# Reading a minibinder's interface with bacterial glutathione peroxidase

The target, a bacterial glutathione peroxidase: MFRPTALLLLAAAGCAAPAAEPHDSFFDLSAESLAGETVDFASFSGRPVLVVNTASRCGFTPQYAGLEELHRRYGPRGLVVLGFPCNQFRGQEPGTAAEIRAFCSEEYGVTFPLMAKVEVLAGPGQSPVFADLGRRSGRLPEWNFAKYLVSPDGRSVRFFPTQVPPDDPELIAAIEAALGG

The starting 93-residue minibinder: DDDDEYESEEEYKRNKKRYAKLEKLIKKLTKKLADKYPNIERYKKQALRYAKKSKRMSRAVDILEDFAAFQKMLIREEFGDEALDEFDDLDDD

Computed backbone of the complex, before any changes:
């Protein structure tokens, strides 16, 4: 029941199926929400996930509106949008969890899940989520509102930099493909 | 403390001057980037509108400083460090 149809790069032919390592799927991870609850990403398994590092005082903060539109449009079809507040780019997210939640709700009506504030850049405090995204995609965020599209099996990740808006045709096509194309 | 969050009149005047300079800088940086980044004009308009919603001039300046810094990063990547030299007198403050 484990017949990969399209993968296979260096798989040993024949004797034993390759086993996934315990952390070789994005869905093996977890994070704390802004409310302090543990969110187990296994609950998203089988759904594409759009991960975005966010800030409330950034010139790109208006991208929240487009991200919410993606959540409303594609959420019923399975897309998960996850926001990760991050203060590492020019200190543009200094607030507490409560301040961040209030801002996102009041200014942009955000309804997709927001996680607790994290570090995304390489270093001892880097979020394990962003370490995993960086390993799979070859890219770490260069500014606020970088985007990662995680495949439904949690193994492939595509990076979209800050200047790619949430309504970009290429991003939309990637989301559509992940949902069922 | 609420007093720590309010701008003094001197801070406001200083920030208002910086805001005006940032608007001019961002406009020129946008023109430089427009052929390579067709969405940059839309993002300029959004950043300016968002900055104008700020109750404090210091926050409005911080938002525009962030956007200008991002534009400079793109210019450096597309055109090299020397391409930023033409903007020095606008950013000199």
């Amino acid at each position: 029941m484990f017949r990969p149809t399209a993968l296979l790069l260096l798989a040993a032919a024949g004797c034993a199926a390759p086993a996934a390592e315990p952390h070789d799927s994005f869905f093996d991870l977890s994070a704390e929400s802004l409310a302090g609850e543990t969110v187990d990403f296994a609950s998203f398994s089988g759904r594409p996930v759009l991960v975005v590092n966010t800030a409330s005082r950034c010139g790109f903060t208006p991208q929240y509106a487009g991200l919410e539109e993606l959540h409303r449009r594609y959420g019923p079809r399975g897309l998960v949008v996850l926001g990760f507040p991050c203060n590492q780019f020019r200190g543009q997210e200094p607030g507490t969890a409560a301040e961040i939640r209030a801002f996102c709700s009041e200014e942009y009506g955000v309804t997709f899940p927001l996680m607790a504030k994290v570090e995304v850049l390489a270093g001892p405090g880097q979020s394990p989520v962003f370490a995993d995204l960086g390993r799979r995609s070859g890219r770490l965020p260069e500014w606020n509102f970088a985007k990662y599209l995680v495949s439904p099996d949690g193994r492939s990740v595509r990076f979209f930099p800050t200047q790619v808006p949430p309504d970009d045709p290429e991003l939309i096509a990637a989301i559509e493909a992940a949902l069922g194309g | 403390d609420d007093d720590d969050e309010y701008e003094s009149e001197e801070e406001y005047k200083r920030n208002k001057k910086r805001y005006a300079k940032l608007e001019k800088l961002i406009k020129k940086l946008t023109k430089k980037l427009a052929d390579k980044y067709p969405n940059i004009e839309r993002y300029k308009k959004q950043a300016l509108r968002y900055a104008k919603k700020s109750k404090r001039m210091s926050r409005a300046v911080d938002i525009l400083e962030d956007f200008a810094a991002f534009q400079k990063m793109l210019i450096r990547e597309e055109f090299g460090d020397e391409a930023l030299d033409e903007f020095d007198d606008l950013d000199d403050d």

The site centers on the target's Cys58, Gly59 and Phe60. Around them lie Pro62, Phe103 and Glu107 in helices, and loops carrying Arg90, Trp143, Gln163, Pro165 and Asp167. The binder meets this surface mainly with its second and third helices.

All structures here are computed, and each change in binding is a model's prediction about the interface rather than a measurement. Every swap is in the binder, and each mutant is built on and compared with the incumbent, the best design so far.

## Mutant 1

What does Arg42Met/Ile63Glu/Glu65Asp/Asp66Glu do to the starting design?

It scores far below it, with no reliable pose to inspect. Originally, binder Arg42 forms a salt bridge with target Asp167, while binder Asp66 pairs with target Arg90 and hydrogen-bonds to Trp143 and the Gly59 backbone. Methionine lacks the charge and glutamate may be too long, but no swap can be singled out.

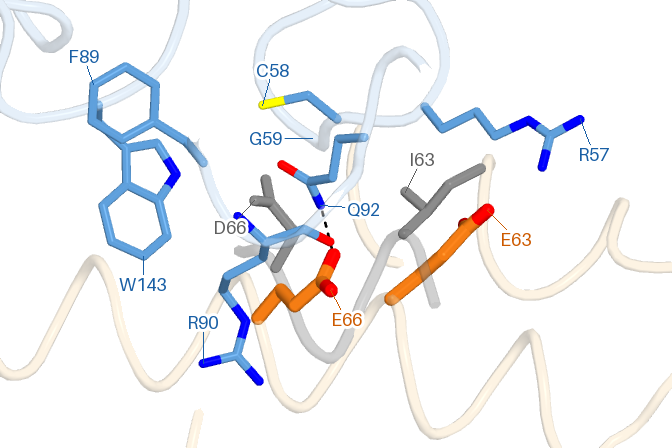
Asp66Glu and Ile63Glu near target Arg57, Arg90 and Trp143, with old side chains gray, new ones orange and target residues blue. These views use one predicted model apiece and draw its polar contacts as dashes; the text counts only contacts that most of the models share.

## Mutant 2

How does Asp66Tyr/Phe67Arg/Ala69Phe/Met73Ala fare?

The modelled interface deteriorates sharply, and the binder cannot be placed with confidence. The four original side chains cover target Gly59, Phe60, Arg90 and Trp143. Losing the aspartate, crowding in two rings and putting a charge beside target Phe60 could each contribute.

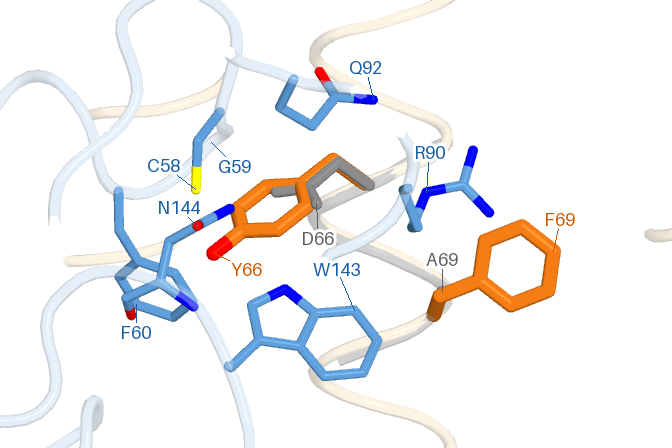
Asp66Tyr and Ala69Phe, laid onto the earlier pose, near target Gly59, Arg90 and Trp143.

## Mutant 3

What follows from Gln46Arg/Tyr50Trp/Phe67Met/Phe70Thr?

This mutant scores below the incumbent. The pose shifts, and binder Arg46 takes over the bridge to target Asp167 from binder Arg42. Of tyrosine's partners, the new Trp50 keeps only target Pro62. Binder Met67 only grazes target Phe60, and binder Thr70 loses it, so weaker aromatic packing is a plausible cause.

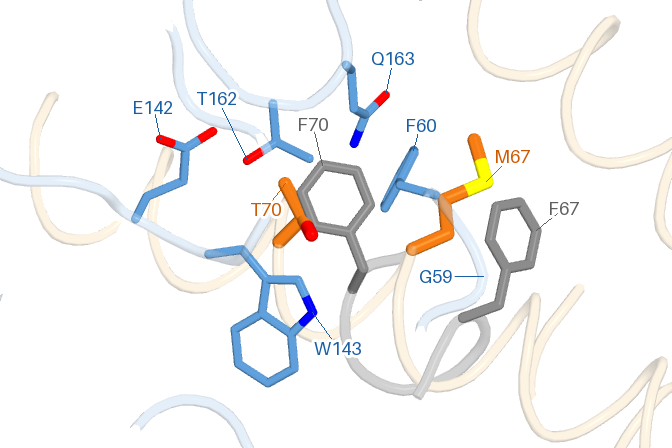
Phe70Thr and Phe67Met beside target Phe60, Trp143 and Gln163.

## Mutant 4

Where does Asn39Tyr/Arg42Ser/Tyr43Met/Arg59Asp land?

It lands far below the incumbent. Binder Tyr39 gains a hydrogen bond to target Asp168, and binder Asp59 removes a like-charge pairing with target Arg57. However, the new Ser42 loses target Pro165 and Asp167, and the new Met43 loses target Gln63 and Pro165. The lost salt bridge is one suspect.

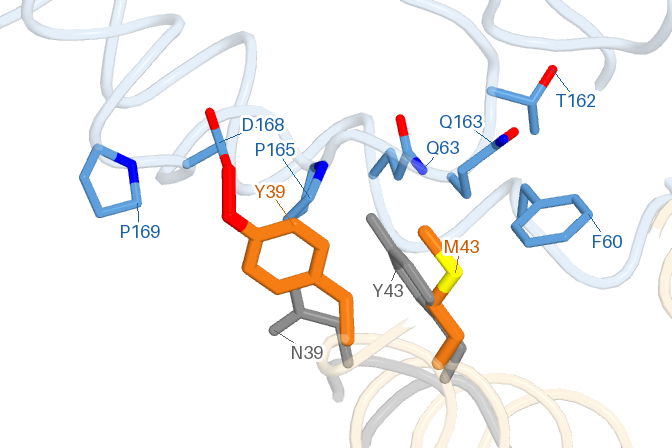
Tyr43Met and Asn39Tyr near target Phe60, Gln163, Pro165 and Asp168.

## Mutant 5

What is the effect of Tyr50Phe?

The modelled interface improves, and this becomes the incumbent. The ring still lies against target Thr61, Pro62 and Phe103, though the hydrogen bond to the target's Ser56 backbone goes with the hydroxyl. This largely nonpolar patch may suit a plain ring better. Binder Asp62 also gains a salt bridge to target Arg90.

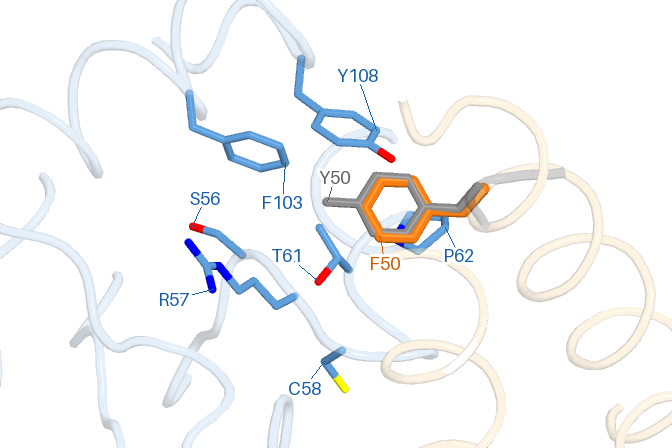
Tyr50Phe among target Ser56, Thr61, Pro62 and Phe103.

## Mutant 6

How does the design respond to Asp4Ser?

It scores about level with the incumbent, which stays. Neither side chain makes lasting contact with the target from this loop near the binder's N-terminus, so the charge there seems unimportant.

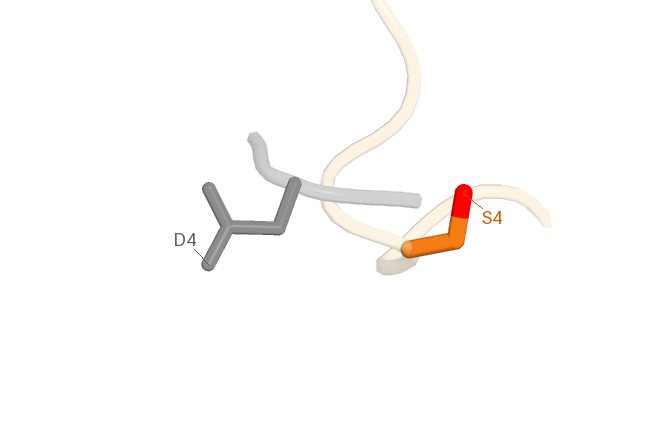
Asp4Ser, with the old binder laid onto the new pose and no target residue close enough to draw.

## Mutant 7

What happens with Phe50Ser?

The modelled interface deteriorates badly. Serine is too small to maintain the ring's contacts with target Thr61, Pro62 and Phe103, and binder Arg42 and Tyr43 also lose target Pro165. This single swap suggests that the ring steadies the whole second helix against the target.

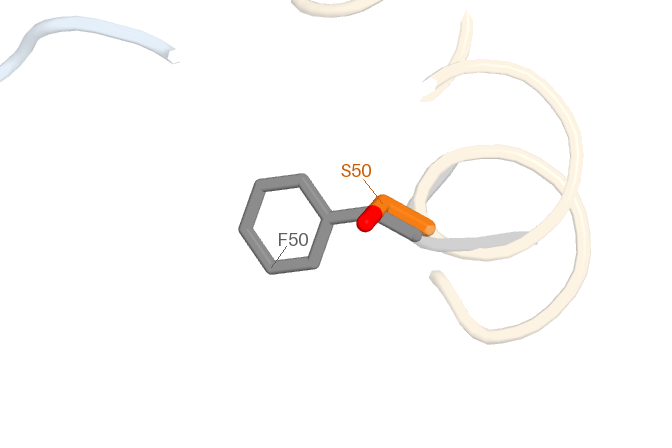
Phe50Ser, with the old binder laid onto the new pose and no target residue within drawing range.

## Mutant 8

What comes of Ser54Arg?

It scores above the incumbent and replaces it. Serine has no stable partner from this binder loop, whereas the long, positive arginine reaches target Glu107 and forms a salt bridge. That link probably explains the gain, perhaps helped by binder Phe50 now touching target Tyr108.

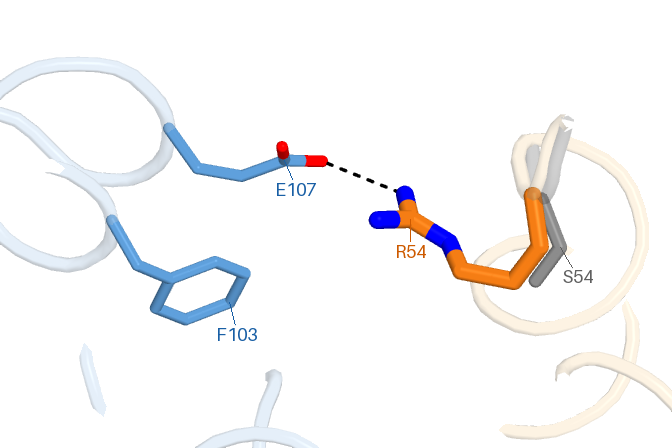
Ser54Arg beside target Phe103 and Glu107.

## Mutant 9

What does Asn39Tyr do alone?

The modelled interface is essentially unchanged, so the swap is not kept. Tyrosine preserves asparagine's contact with target Pro165 and adds packing and a hydrogen bond at target Asp168, while binder Met73 loses target Glu142. An added hydrogen bond need not raise predicted affinity.

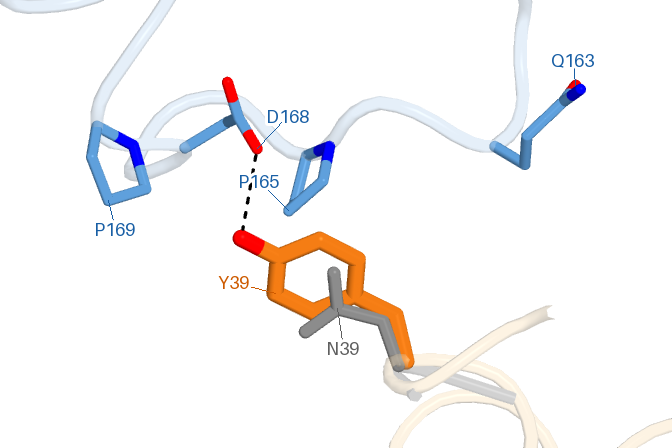
Asn39Tyr next to target Pro165 and Asp168.

## Mutant 10

How does Gln46Lys/Ala47Tyr/Asp62Ser/Phe70Met compare?

It scores far below the incumbent. The pose moves, and binder Lys46 leaves target Pro62 to take Asp167 from binder Arg42, echoing Mutant 3. Binder Met70 keeps the ring's partners. Where alanine sat against target Gly59, the bulky Tyr47 instead meets target Phe60, Gln63 and Gln163, and may push the helix aside.

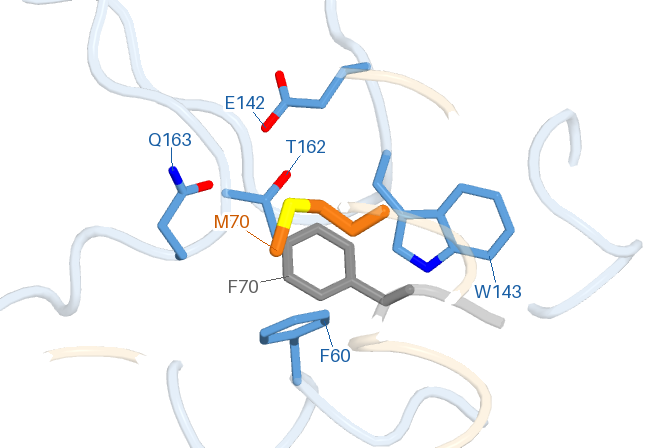
Phe70Met among target Phe60, Trp143, Thr162 and Gln163.

## Mutant 11

What results from Asn39Tyr/Lys53Tyr/Arg54Glu/Asp62Asn?

The modelled interface deteriorates steeply. Binder Tyr39 again bonds to target Asp168, and binder Asn62 bonds to target Gln92, but positions 53 and 54 lose touch with target Glu107. Replacing two positive side chains near that acid, one with a negative charge, is the likeliest explanation.

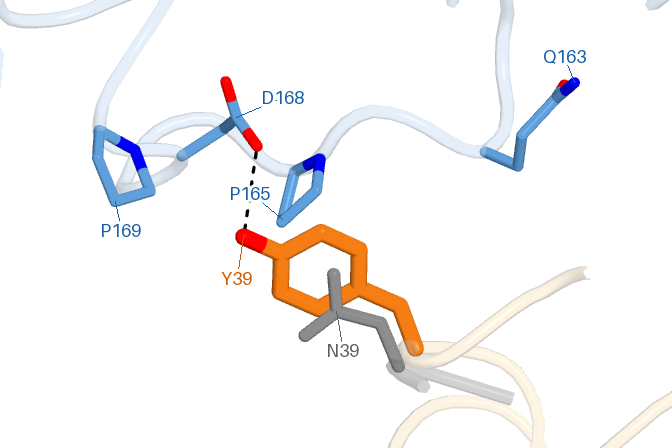
Asn39Tyr near target Gln163, Pro165 and Asp168.

## Mutant 12

How does Tyr37Thr/Arg54Phe/Asp66Gln/Leu74Gln perform?

It scores far below the incumbent. Binder positions 37 and 74 keep their contact with target Gln163, but the new Phe54 cannot pair with target Glu107. Neutral Gln66 still touches target Arg90, yet loses that salt bridge and the hydrogen bonds to target Gly59 and Trp143. Either lost charge could matter.

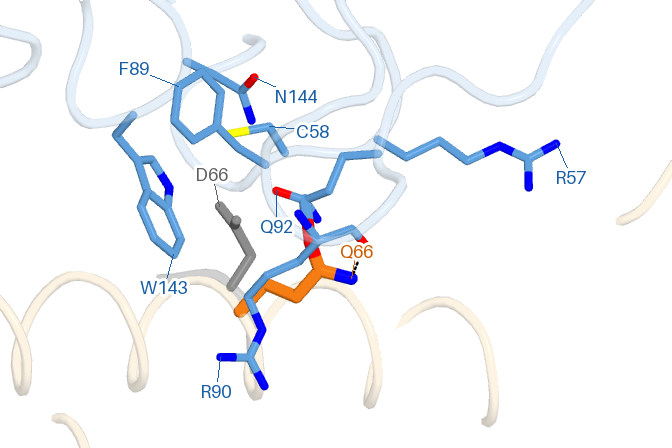
Asp66Gln near target Cys58, Arg90, Gln92 and Trp143.

## Mutant 13

What is the outcome of Lys28Ala/Asn39Tyr/Tyr43Asn/Arg56Asn?

The modelled interface improves, and all four swaps enter the incumbent. Binder Tyr39 bonds to target Asp168. The smaller Asn43 gives up target Gln63 and Pro165 but keeps Phe60 and a hydrogen bond to the Gln163 backbone. Binder positions 28 and 56 have no steady partners before or after. Since Asn39Tyr alone was neutral, shrinking its neighbor may help it settle, though the contacts do not establish the cause.

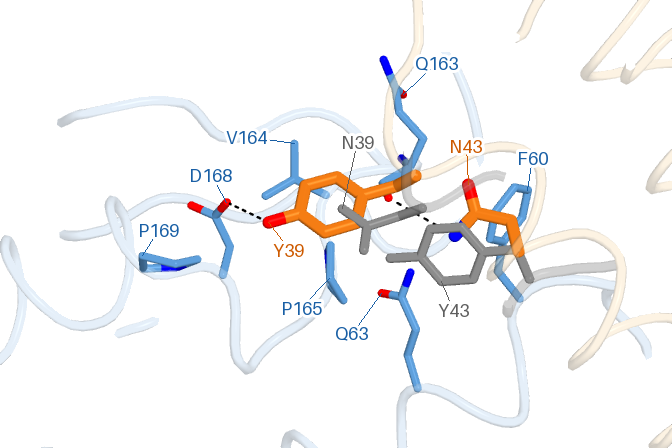
Tyr43Asn and Asn39Tyr near target Phe60, Gln163, Pro165 and Asp168.

## Mutant 14

What about Asp62Gly/Glu65Met/Leu74Lys/Glu77Thr?

It roughly ties with the incumbent and is not carried forward. Binder Lys74 gains a salt bridge to target Glu142, and binder Thr77 removes a negative charge near it. Binder positions 62 and 65 only brush the target either way. These changes may be minor, or may cancel, since glycine tends to destabilize helices.

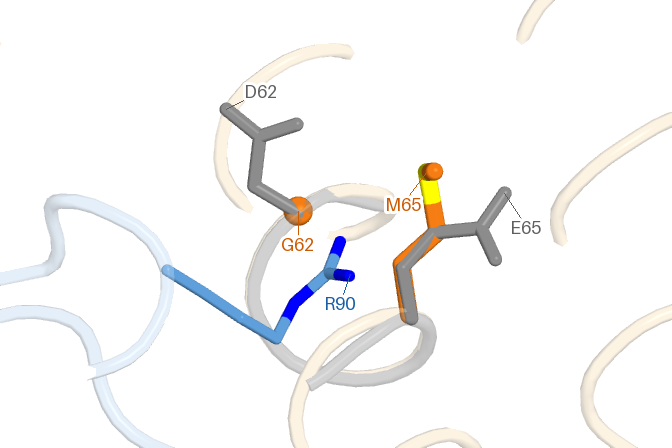
Asp62Gly and Glu65Met near target Arg90.

## Mutant 15

What does Leu74Glu do?

The modelled interface holds about steady, and the incumbent remains. Leucine has no lasting target contact here, while glutamate brings a like charge close to target Glu142. With lysine also tolerated in Mutant 14, charge at this edge appears to matter little.

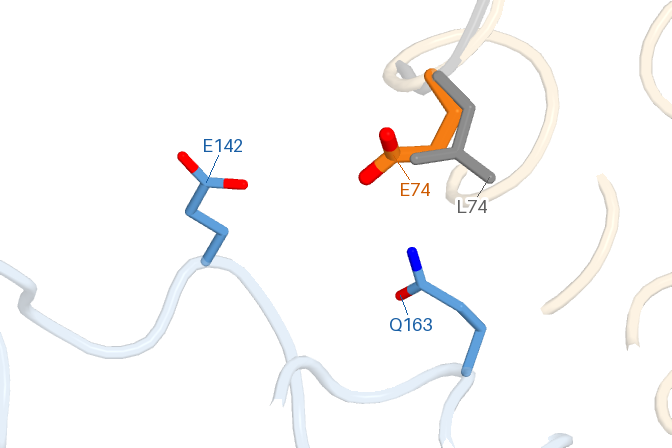
Leu74Glu near target Glu142 and Gln163.

## Mutant 16

How does Arg42Asp/Asn43Trp/Phe50Trp/Glu65Trp turn out?

It scores far below the incumbent and yields no dependable pose. Aspartate would put a negative charge where arginine paired with target Asp167. Tryptophans may crowd target Phe60 and Gln163 from binder position 43, and the patch around target Pro62 from position 50. Their separate effects are unknown.

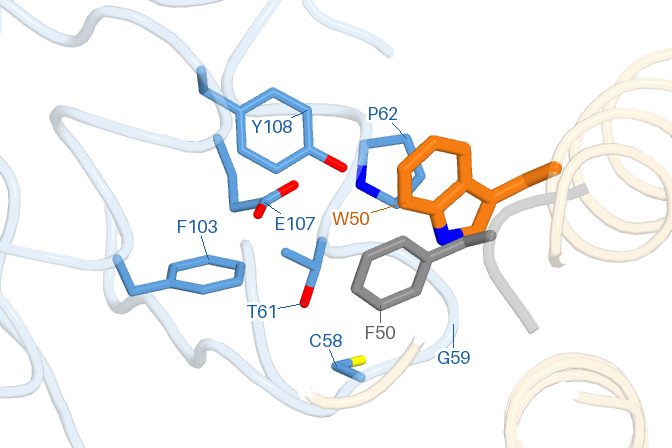
Phe50Trp near target Thr61, Pro62, Phe103 and Tyr108.

## What this target wants

The best design is Mutant 13, which carries Lys28Ala/Asn39Tyr/Tyr43Asn/Tyr50Phe/Ser54Arg/Arg56Asn. It scores far above the start, with a confidently predicted interface.

Its sequence: DDDDEYESEEEYKRNKKRYAKLEKLIKALTKKLADKYPYIERNKKQALRFAKKRKNMSRAVDILEDFAAFQKMLIREEFGDEALDEFDDLDDD

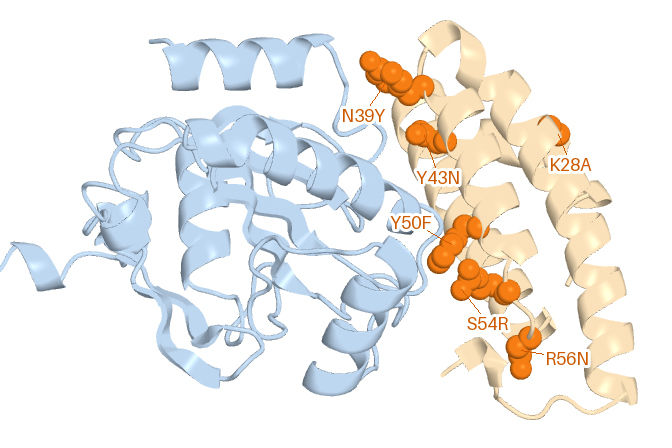
The whole final complex, with the target pale blue, the binder pale orange and side chains that differ from the start as orange spheres.

The predictions most clearly favor phenylalanine at binder position 50, against target Thr61, Pro62, Phe103 and Tyr108, and arginine at 54, paired with target Glu107. Single swaps support both.

Evidence from combined swaps favors keeping binder Arg42 for target Asp167, and the short, acidic Asp66 for target Arg90, Gly59 and Trp143. It also favors a small residue at binder position 47 against target Gly59, and rings at 67 and 70 over target Phe60. Binder Tyr39 and Asn43 suit the target's Gln163–Asp168 loop, though their benefit appears only within a larger set of swaps.

Binder positions 4 and 74 look permissive. The predictions argue against serine at 50 and, less directly, against tryptophan there, positive residues at 46, and removing the charges at 42, 54 or 66.